# Changes to a nanobody against the hydroxylase Tgr7_2199

The target was the Fe2OG dioxygenase domain of the PKHD-type hydroxylase Tgr7_2199 from Thioalkalivibrio sulfidiphilus.

Target sequence: KLSGAFFARYLPGMQYGAHVDDPVMGPEGGRYRTDVSVTVFIGEPQSYEGGELVVETDFGEQQVKLPAGHAVIYPSSSLHRVSPVTGGERLVAVAWAES

Starting nanobody, numbered sequentially along its chain: QVQLVESGGGSVQPGESLRLSCQASGRGSNFEAMAWYRQAPGKQRELVARIFRGGVELYGDSAWGRFTISRDNTRNTVYLQMTSLNVEDTAVYYCNGDHSRSMPGGGGGGYWGRGTQVTVSS

Predicted complex (target, then binder):
Amino acid sequence: KLSGAFFARYLPGMQYGAHVDDPVMGPEGGRYRTDVSVTVFIGEPQSYEGGELVVETDFGEQQVKLPAGHAVIYPSSSLHRVSPVTGGERLVAVAWAES
Amino acid sequence: QVQLVESGGGSVQPGESLRLSCQASGRGSNFEAMAWYRQAPGKQRELVARIFRGGVELYGDSAWGRFTISRDNTRNTVYLQMTSLNVEDTAVYYCNGDHSRSMPGGGGGGYWGRGTQVTVSS
Repeated sequence: KLSGAFFARYLPGMQYGAHVDDPVMGPEGGRYRTDVSVTVFIGEPQSYEGGELVVETDFGEQQVKLPAGHAVIYPSSSLHRVSPVTGGERLVAVAWAES
Repeated sequence: QVQLVESGGGSVQPGESLRLSCQASGRGSNFEAMAWYRQAPGKQRELVARIFRGGVELYGDSAWGRFTISRDNTRNTVYLQMTSLNVEDTAVYYCNGDHSRSMPGGGGGGYWGRGTQVTVSS
């Protein structure tokens, strides 16, 4: 099961600090589990500077910056952040899924 | 006491624009995130857009491409610029502030304004 999509936009100077995603999301009356986090890259990687998704894994930090239309899936319980955008615009769609 | 006061609502025709404003005041009103939600009659309240202290913008599916959220920290005010309005945008729009770093927010906790009506009709 997949949540509805949300669109996140980062302009130069923006970042997102290290965090894990909440295990349950949604409004009262519509709550759902968030076992898996999904990021779909909308902008091409060369259209912006910085803005890597950084996910902590058992093998260390993994930096993710994929071509437009590609997605990364990772456990919602993983510590992750978005490094500062220093040029251009980072545009992604985000969603969450139950496994 | 925290107060959130919305303004800028009104009646417009399809295709027109409106700009909503929400001013936060009071002790504890330096929210991590401010947001606009809306609720049409008979529907659940839905996130329209959310903006974080660092400036990151988040948009729901219904707002993407048409609406822009912005924040003026010196006035402790959040705005929603709405363009290309259509009849499905008719709703009461609510300002929200909370201290959650969760990207879409949980809907619980935080502070709410009383809402401002937006009506789109020909």

All structures and binding effects here came from computation rather than measurement.

## Candidate 1

With Tyr59→Arg and Ser102→Gln installed, the nanobody was predicted to be a far inferior binder. In CDR2, Arg59 kept the backbone hydrogen bond to target Phe7 but brought positive charge near target Arg9. In CDR3, Gln102 lay against target Asp22 without serine's hydrogen bond. Either repulsion or the lost bond could have been responsible, and neither change was kept.

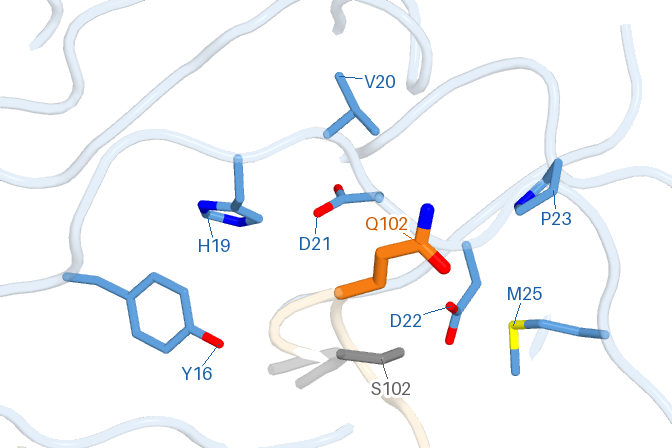
Ser102→Gln near target Asp21 and Asp22, with the old side chain gray, the new one orange and target residues blue. Here and below, any dashes link polar atoms that lie close in one sampled model; the text counts only contacts that most of the models share.

## Candidate 2

It seemed that Gly105→Asn left predicted affinity about where it was. This CDR3 glycine had no stable target contact, and asparagine only grazed target Asp22. The starting design remained the parent sequence.

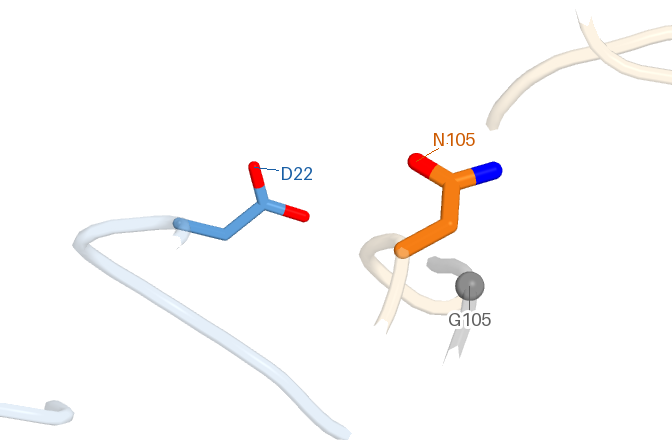
Gly105→Asn beside target Asp22.

## Candidate 3

Gly106→Pro was flagged as a possible no-op for predicted affinity. Glycine brushed target Gly26 and Arg31, and proline met the same loop just as lightly. It was not kept.

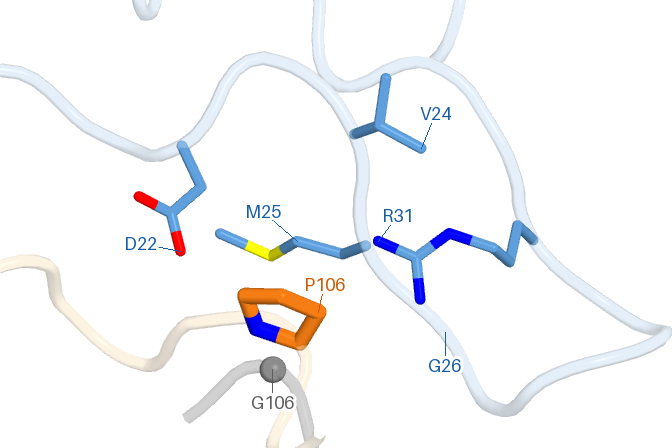
Gly106→Pro with target Asp22, Met25, Gly26 and Arg31.

## Candidate 4

Phe31→Leu and Gly106→Pro were evaluated together, and the result was modelled to bind about as tightly as the parent sequence. Neither Leu31 in CDR1 nor Pro106 engaged the target consistently, and both were dropped.

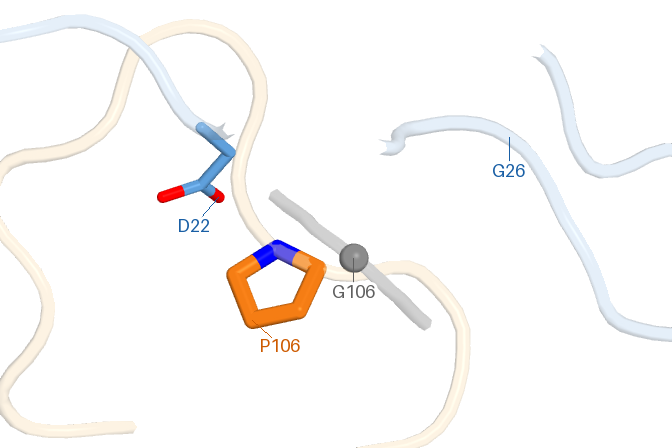
Gly106→Pro with target Asp22 and Gly26.

## Candidate 5

With Pro104→Leu and Gly106→Lys, predicted affinity rose. Leucine took proline's place against the hydrophobic target residues Phe6, Met25 and Trp96, while lysine added a salt bridge to target Asp22. Better packing or charge pairing might have helped, but this candidate could not separate them. Both changes entered the parent sequence.

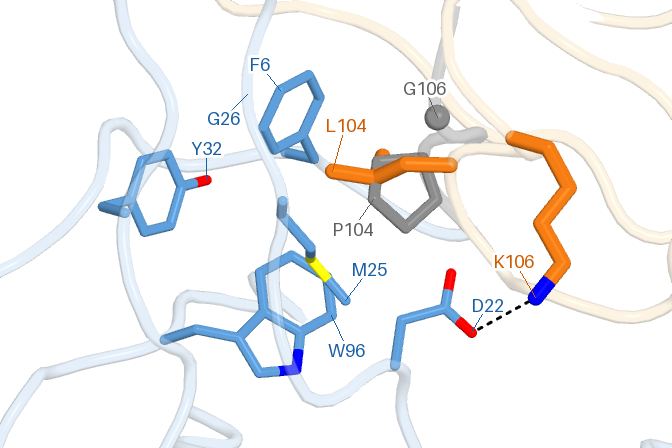
Pro104→Leu and Gly106→Lys with target Phe6, Asp22, Met25 and Trp96.

## Candidate 6

With Glu57→Phe and Arg101→Asp installed, the binder was predicted to be inferior. In CDR2, Phe57 reached target Leu11 and Met14 but gave up the salt bridge to target Arg9. In CDR3, Asp101 retained the backbone hydrogen bond to target Tyr16. The lost salt bridge and the charge reversal at 101 were both plausible causes, and neither change was kept.

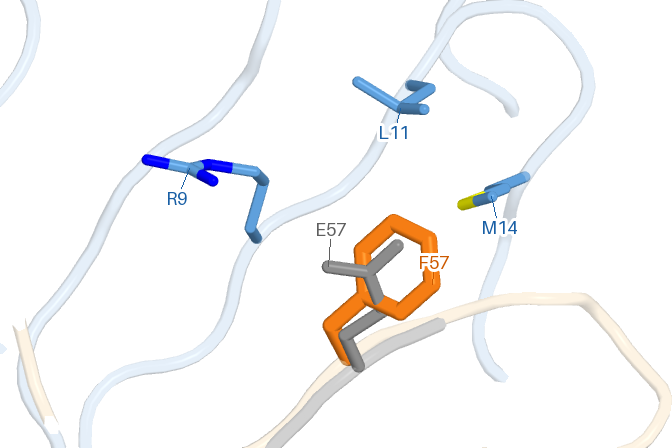
Glu57→Phe with target Arg9, Leu11 and Met14.

## Candidate 7

It appeared that Tyr59→Phe with Leu104→Glu left predicted affinity lower. Phe59 preserved the backbone bond to target Phe7, and Glu104 met the same hydrophobic residues as leucine, while binder Phe52 lost contact with target Tyr16. The cost may have come from the missing hydroxyl or from placing a charge in nonpolar surroundings. The pair was discarded.

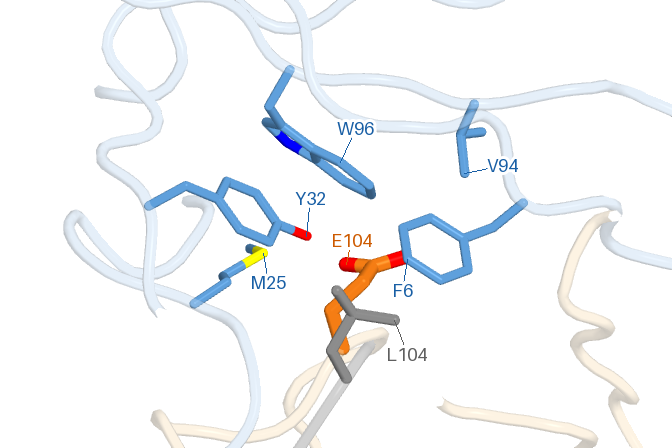
Leu104→Glu with target Phe6, Met25, Tyr32 and Trp96.

## Candidate 8

Leu58→Gly was flagged for a predicted affinity loss. Leucine had rested against Phe6 and Ala8 on a target strand, which glycine only skimmed. Removing that hydrophobic cover probably explained the loss, and Leu58 stayed.

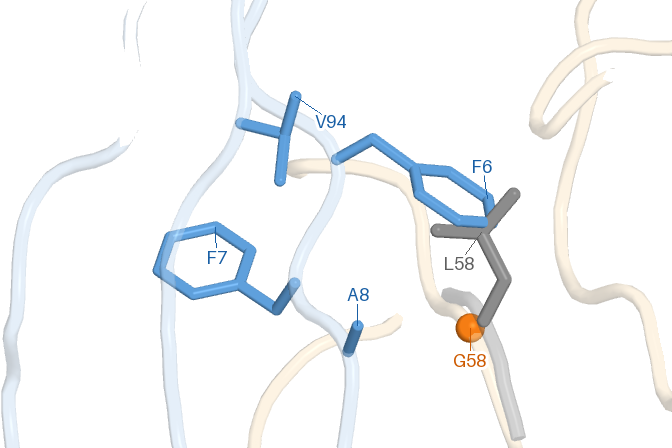
Leu58→Gly with target Phe6, Phe7 and Ala8.

## Candidate 9

The change evaluated was Phe52→Ser, and modelled binding was about as tight as in the parent sequence. Serine lost the ring's contact with target Tyr16, but binder Val56 settled against that tyrosine, perhaps compensating. Phe52 was retained.

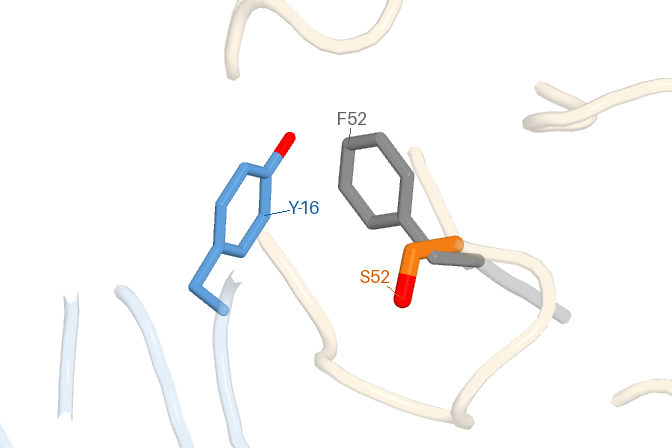
Phe52→Ser beside target Tyr16.

## Candidate 10

With Lys106→Thr, computed affinity stayed roughly level. The salt bridge to target Asp22 disappeared with nothing in its place, suggesting that it had contributed little. The parent sequence kept lysine.

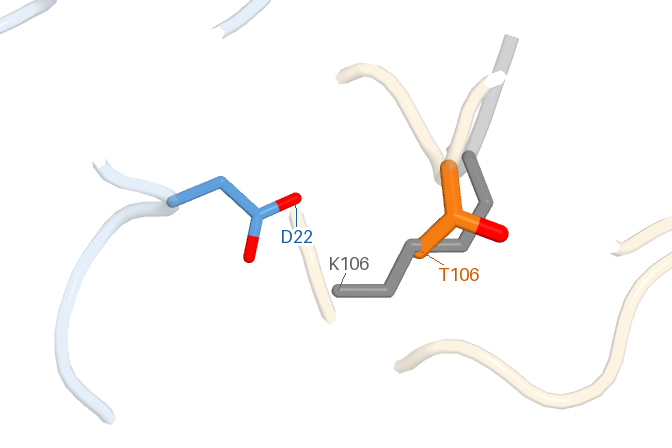
Lys106→Thr beside target Asp22.

## Candidate 11

Installing Tyr59→Val gave a binder predicted to be inferior. The backbone bond to target Phe7 survived, and binder Asp61 gained one to target Ala5, so the contacts did not explain the decline. Valine was not adopted.

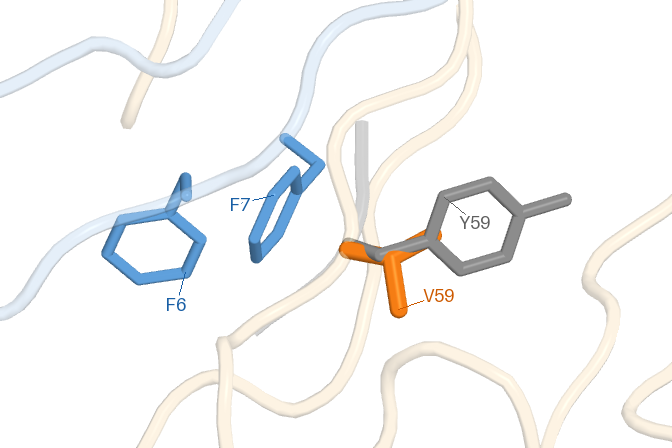
Tyr59→Val with target Phe6 and Phe7.

## Candidate 12

Tyr59→Gly seemed to leave predicted affinity far lower, although the backbone bond to target Phe7 again persisted. Tyrosine may have braced this stretch of CDR2 for pairing with the target strand, a role that flexible glycine would fill poorly. Tyr59 stayed.

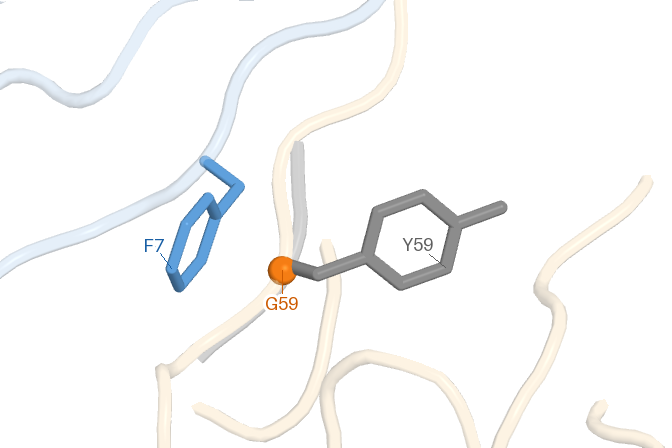
Tyr59→Gly beside target Phe7.

## Candidate 13

Phe31→Leu alone was flagged as making little difference to predicted affinity. Neither side chain made lasting contact with the target, and the parent sequence stood.

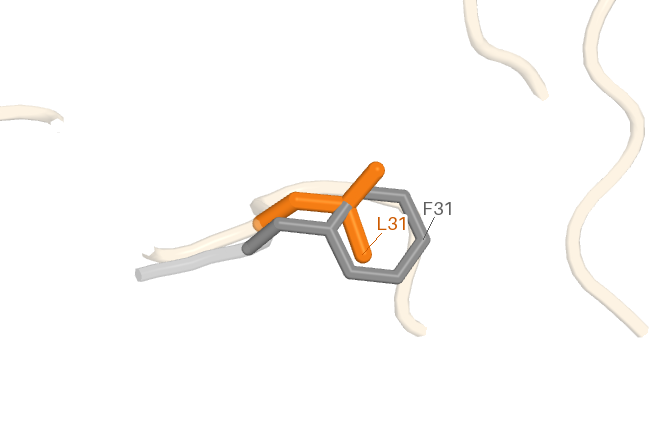
Phe31→Leu, with no target residue close enough to draw.

## Candidate 14

Gly105→Tyr was evaluated, and the result was modelled as a looser binder than the parent sequence. Glycine had grazed target Asp22, whereas tyrosine leaned on target Pro27. The added contact did not explain the loss, though a bulky ring may have strained CDR3. Glycine was retained.

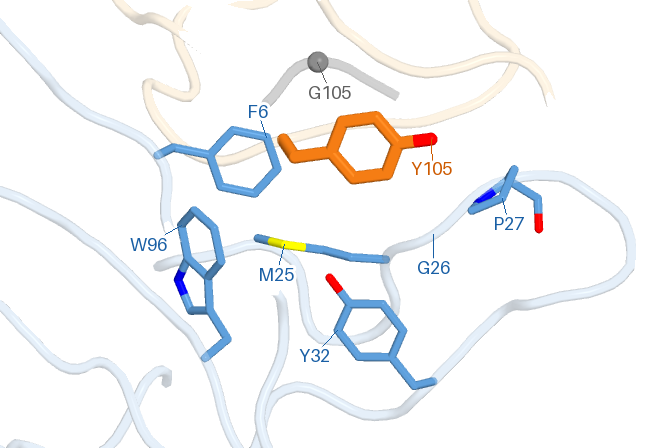
Gly105→Tyr near target Met25, Gly26 and Pro27, with the old binder laid onto the new pose.

## Candidate 15

With Met103→Pro, predicted affinity rose. Methionine had contacted target Tyr16 and Trp96, while proline sat against target Asp21 and Trp96. Binder Ser102 lost its hydrogen bond to target Asp22, but binder Gly54 gained a backbone bond to target Gln15, and binder Val56 and Arg101 met target Tyr16 and Gly17, respectively. Proline's rigidity may have held CDR3 in a shape that seated the wider interface better. It joined the parent sequence.

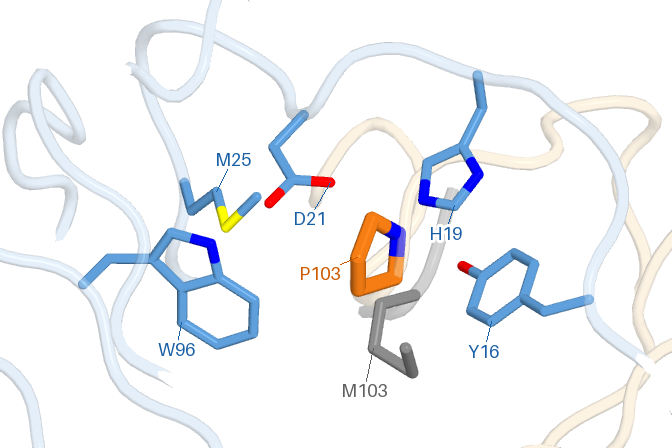
Met103→Pro with target Tyr16, Asp21 and Trp96.

## Candidate 16

With Leu104→Glu installed, the binder was predicted to be superior. Glutamate stayed against target Phe6 and Met25, exchanged target Trp96 for Gly26, and hydrogen-bonded to target Tyr32. Binder framework residues Tyr37 and Gln44 also reached target Pro27 and Gly29. The carboxylate now had a polar partner, which plausibly suited the edge of this hydrophobic patch. Candidate 7 had lacked Pro103 and included Tyr59→Phe, and either difference could explain its opposite outcome. Glu104 was carried forward.

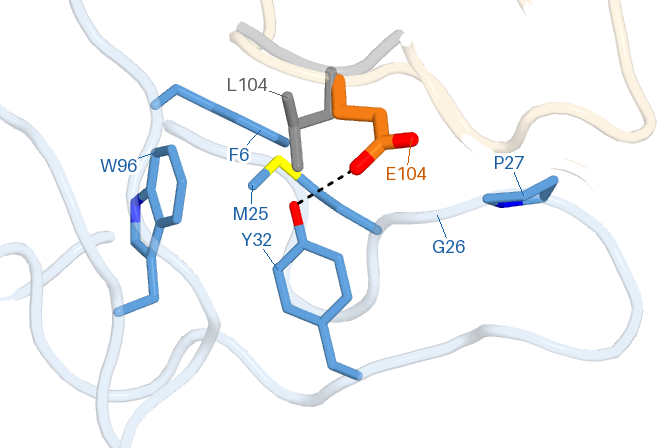
Leu104→Glu with target Phe6, Met25, Gly26 and Tyr32.

## Candidate 17

It seemed that Arg101→Tyr left predicted affinity far lower. Tyrosine kept the backbone bond to target Tyr16 but lost arginine's contacts with target Gly17 and His19 and its hydrogen bond to the backbone of target Ala18. Binder Gly54, Val56 and Pro103 also lost contacts, suggesting that the long, polar arginine anchored this region. Arg101 stayed.

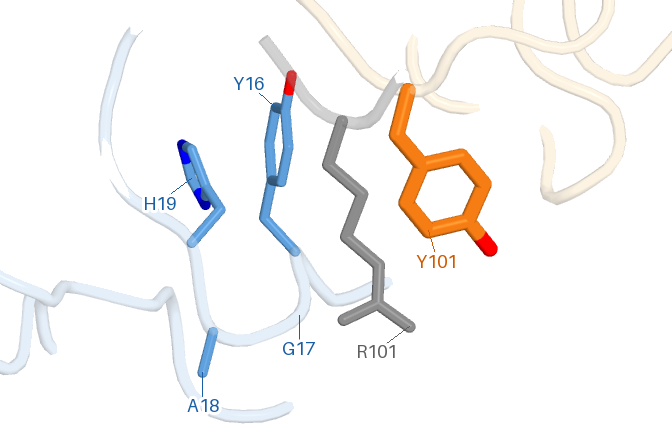
Arg101→Tyr with target Tyr16, Gly17, Ala18 and His19.

## Candidate 18

Gly55→Thr was flagged for a large predicted affinity loss. Both residues only brushed the target, but neighbouring Gly54 lost its backbone bond to target Gln15, and the framework contacts with target Pro27 and Gly29 vanished. The CDR2 turn may have needed a conformation that branched threonine could not easily adopt. The change was discarded.

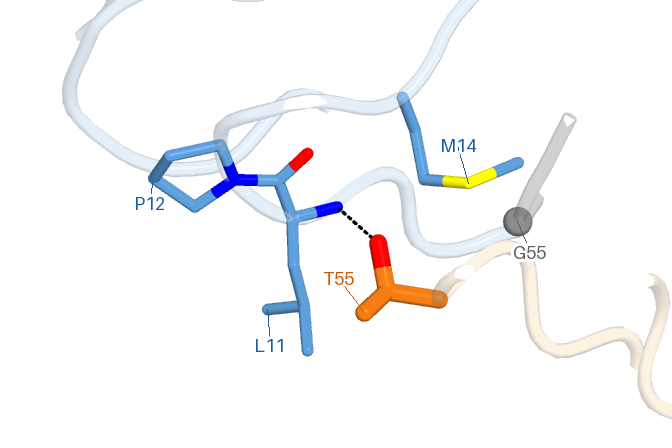
Gly55→Thr with target Leu11, Pro12 and Met14.

## Final design and what the predictions favored

Candidate 16 was the best design, differing from the start by Met103→Pro, Pro104→Glu and Gly106→Lys. It was predicted to bind far better than the start, with a confidently modelled interface.

Final sequence: QVQLVESGGGSVQPGESLRLSCQASGRGSNFEAMAWYRQAPGKQRELVARIFRGGVELYGDSAWGRFTISRDNTRNTVYLQMTSLNVEDTAVYYCNGDHSRSPEGKGGGGYWGRGTQVTVSS

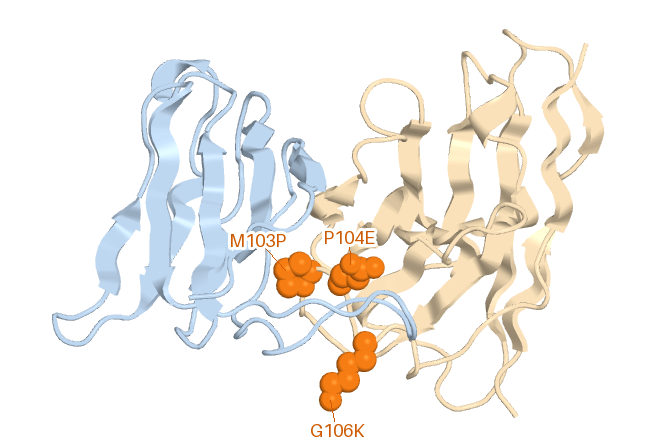
The whole final complex, with the target pale blue, the binder pale orange and side chains that differ from the start as orange spheres.

The predictions favored a binder whose CDR2 backbone paired with the target strand at Phe7 and Arg9. Acidic Glu57 faced target Arg9, while hydrophobic Leu47, Val56, Leu58 and Trp64 covered the strand's nonpolar side chains. Tyrosine was preferred at binder position 59 and glycine at 55.

Against the target's loops, they favored a CDR3 with arginine at 101, rigid proline at 103 and, alongside that proline, glutamate at 104 to reach target Tyr32. Binder positions 31, 52 and 106 tolerated the replacements tried. The predictions argued against stripping the side chain at 58, shrinking 59, branching at 55, or placing tyrosine at 101 or 105. Less certainly, because those changes came in pairs, they disfavored removing the acid facing target Arg9 or putting a positive charge beside that arginine.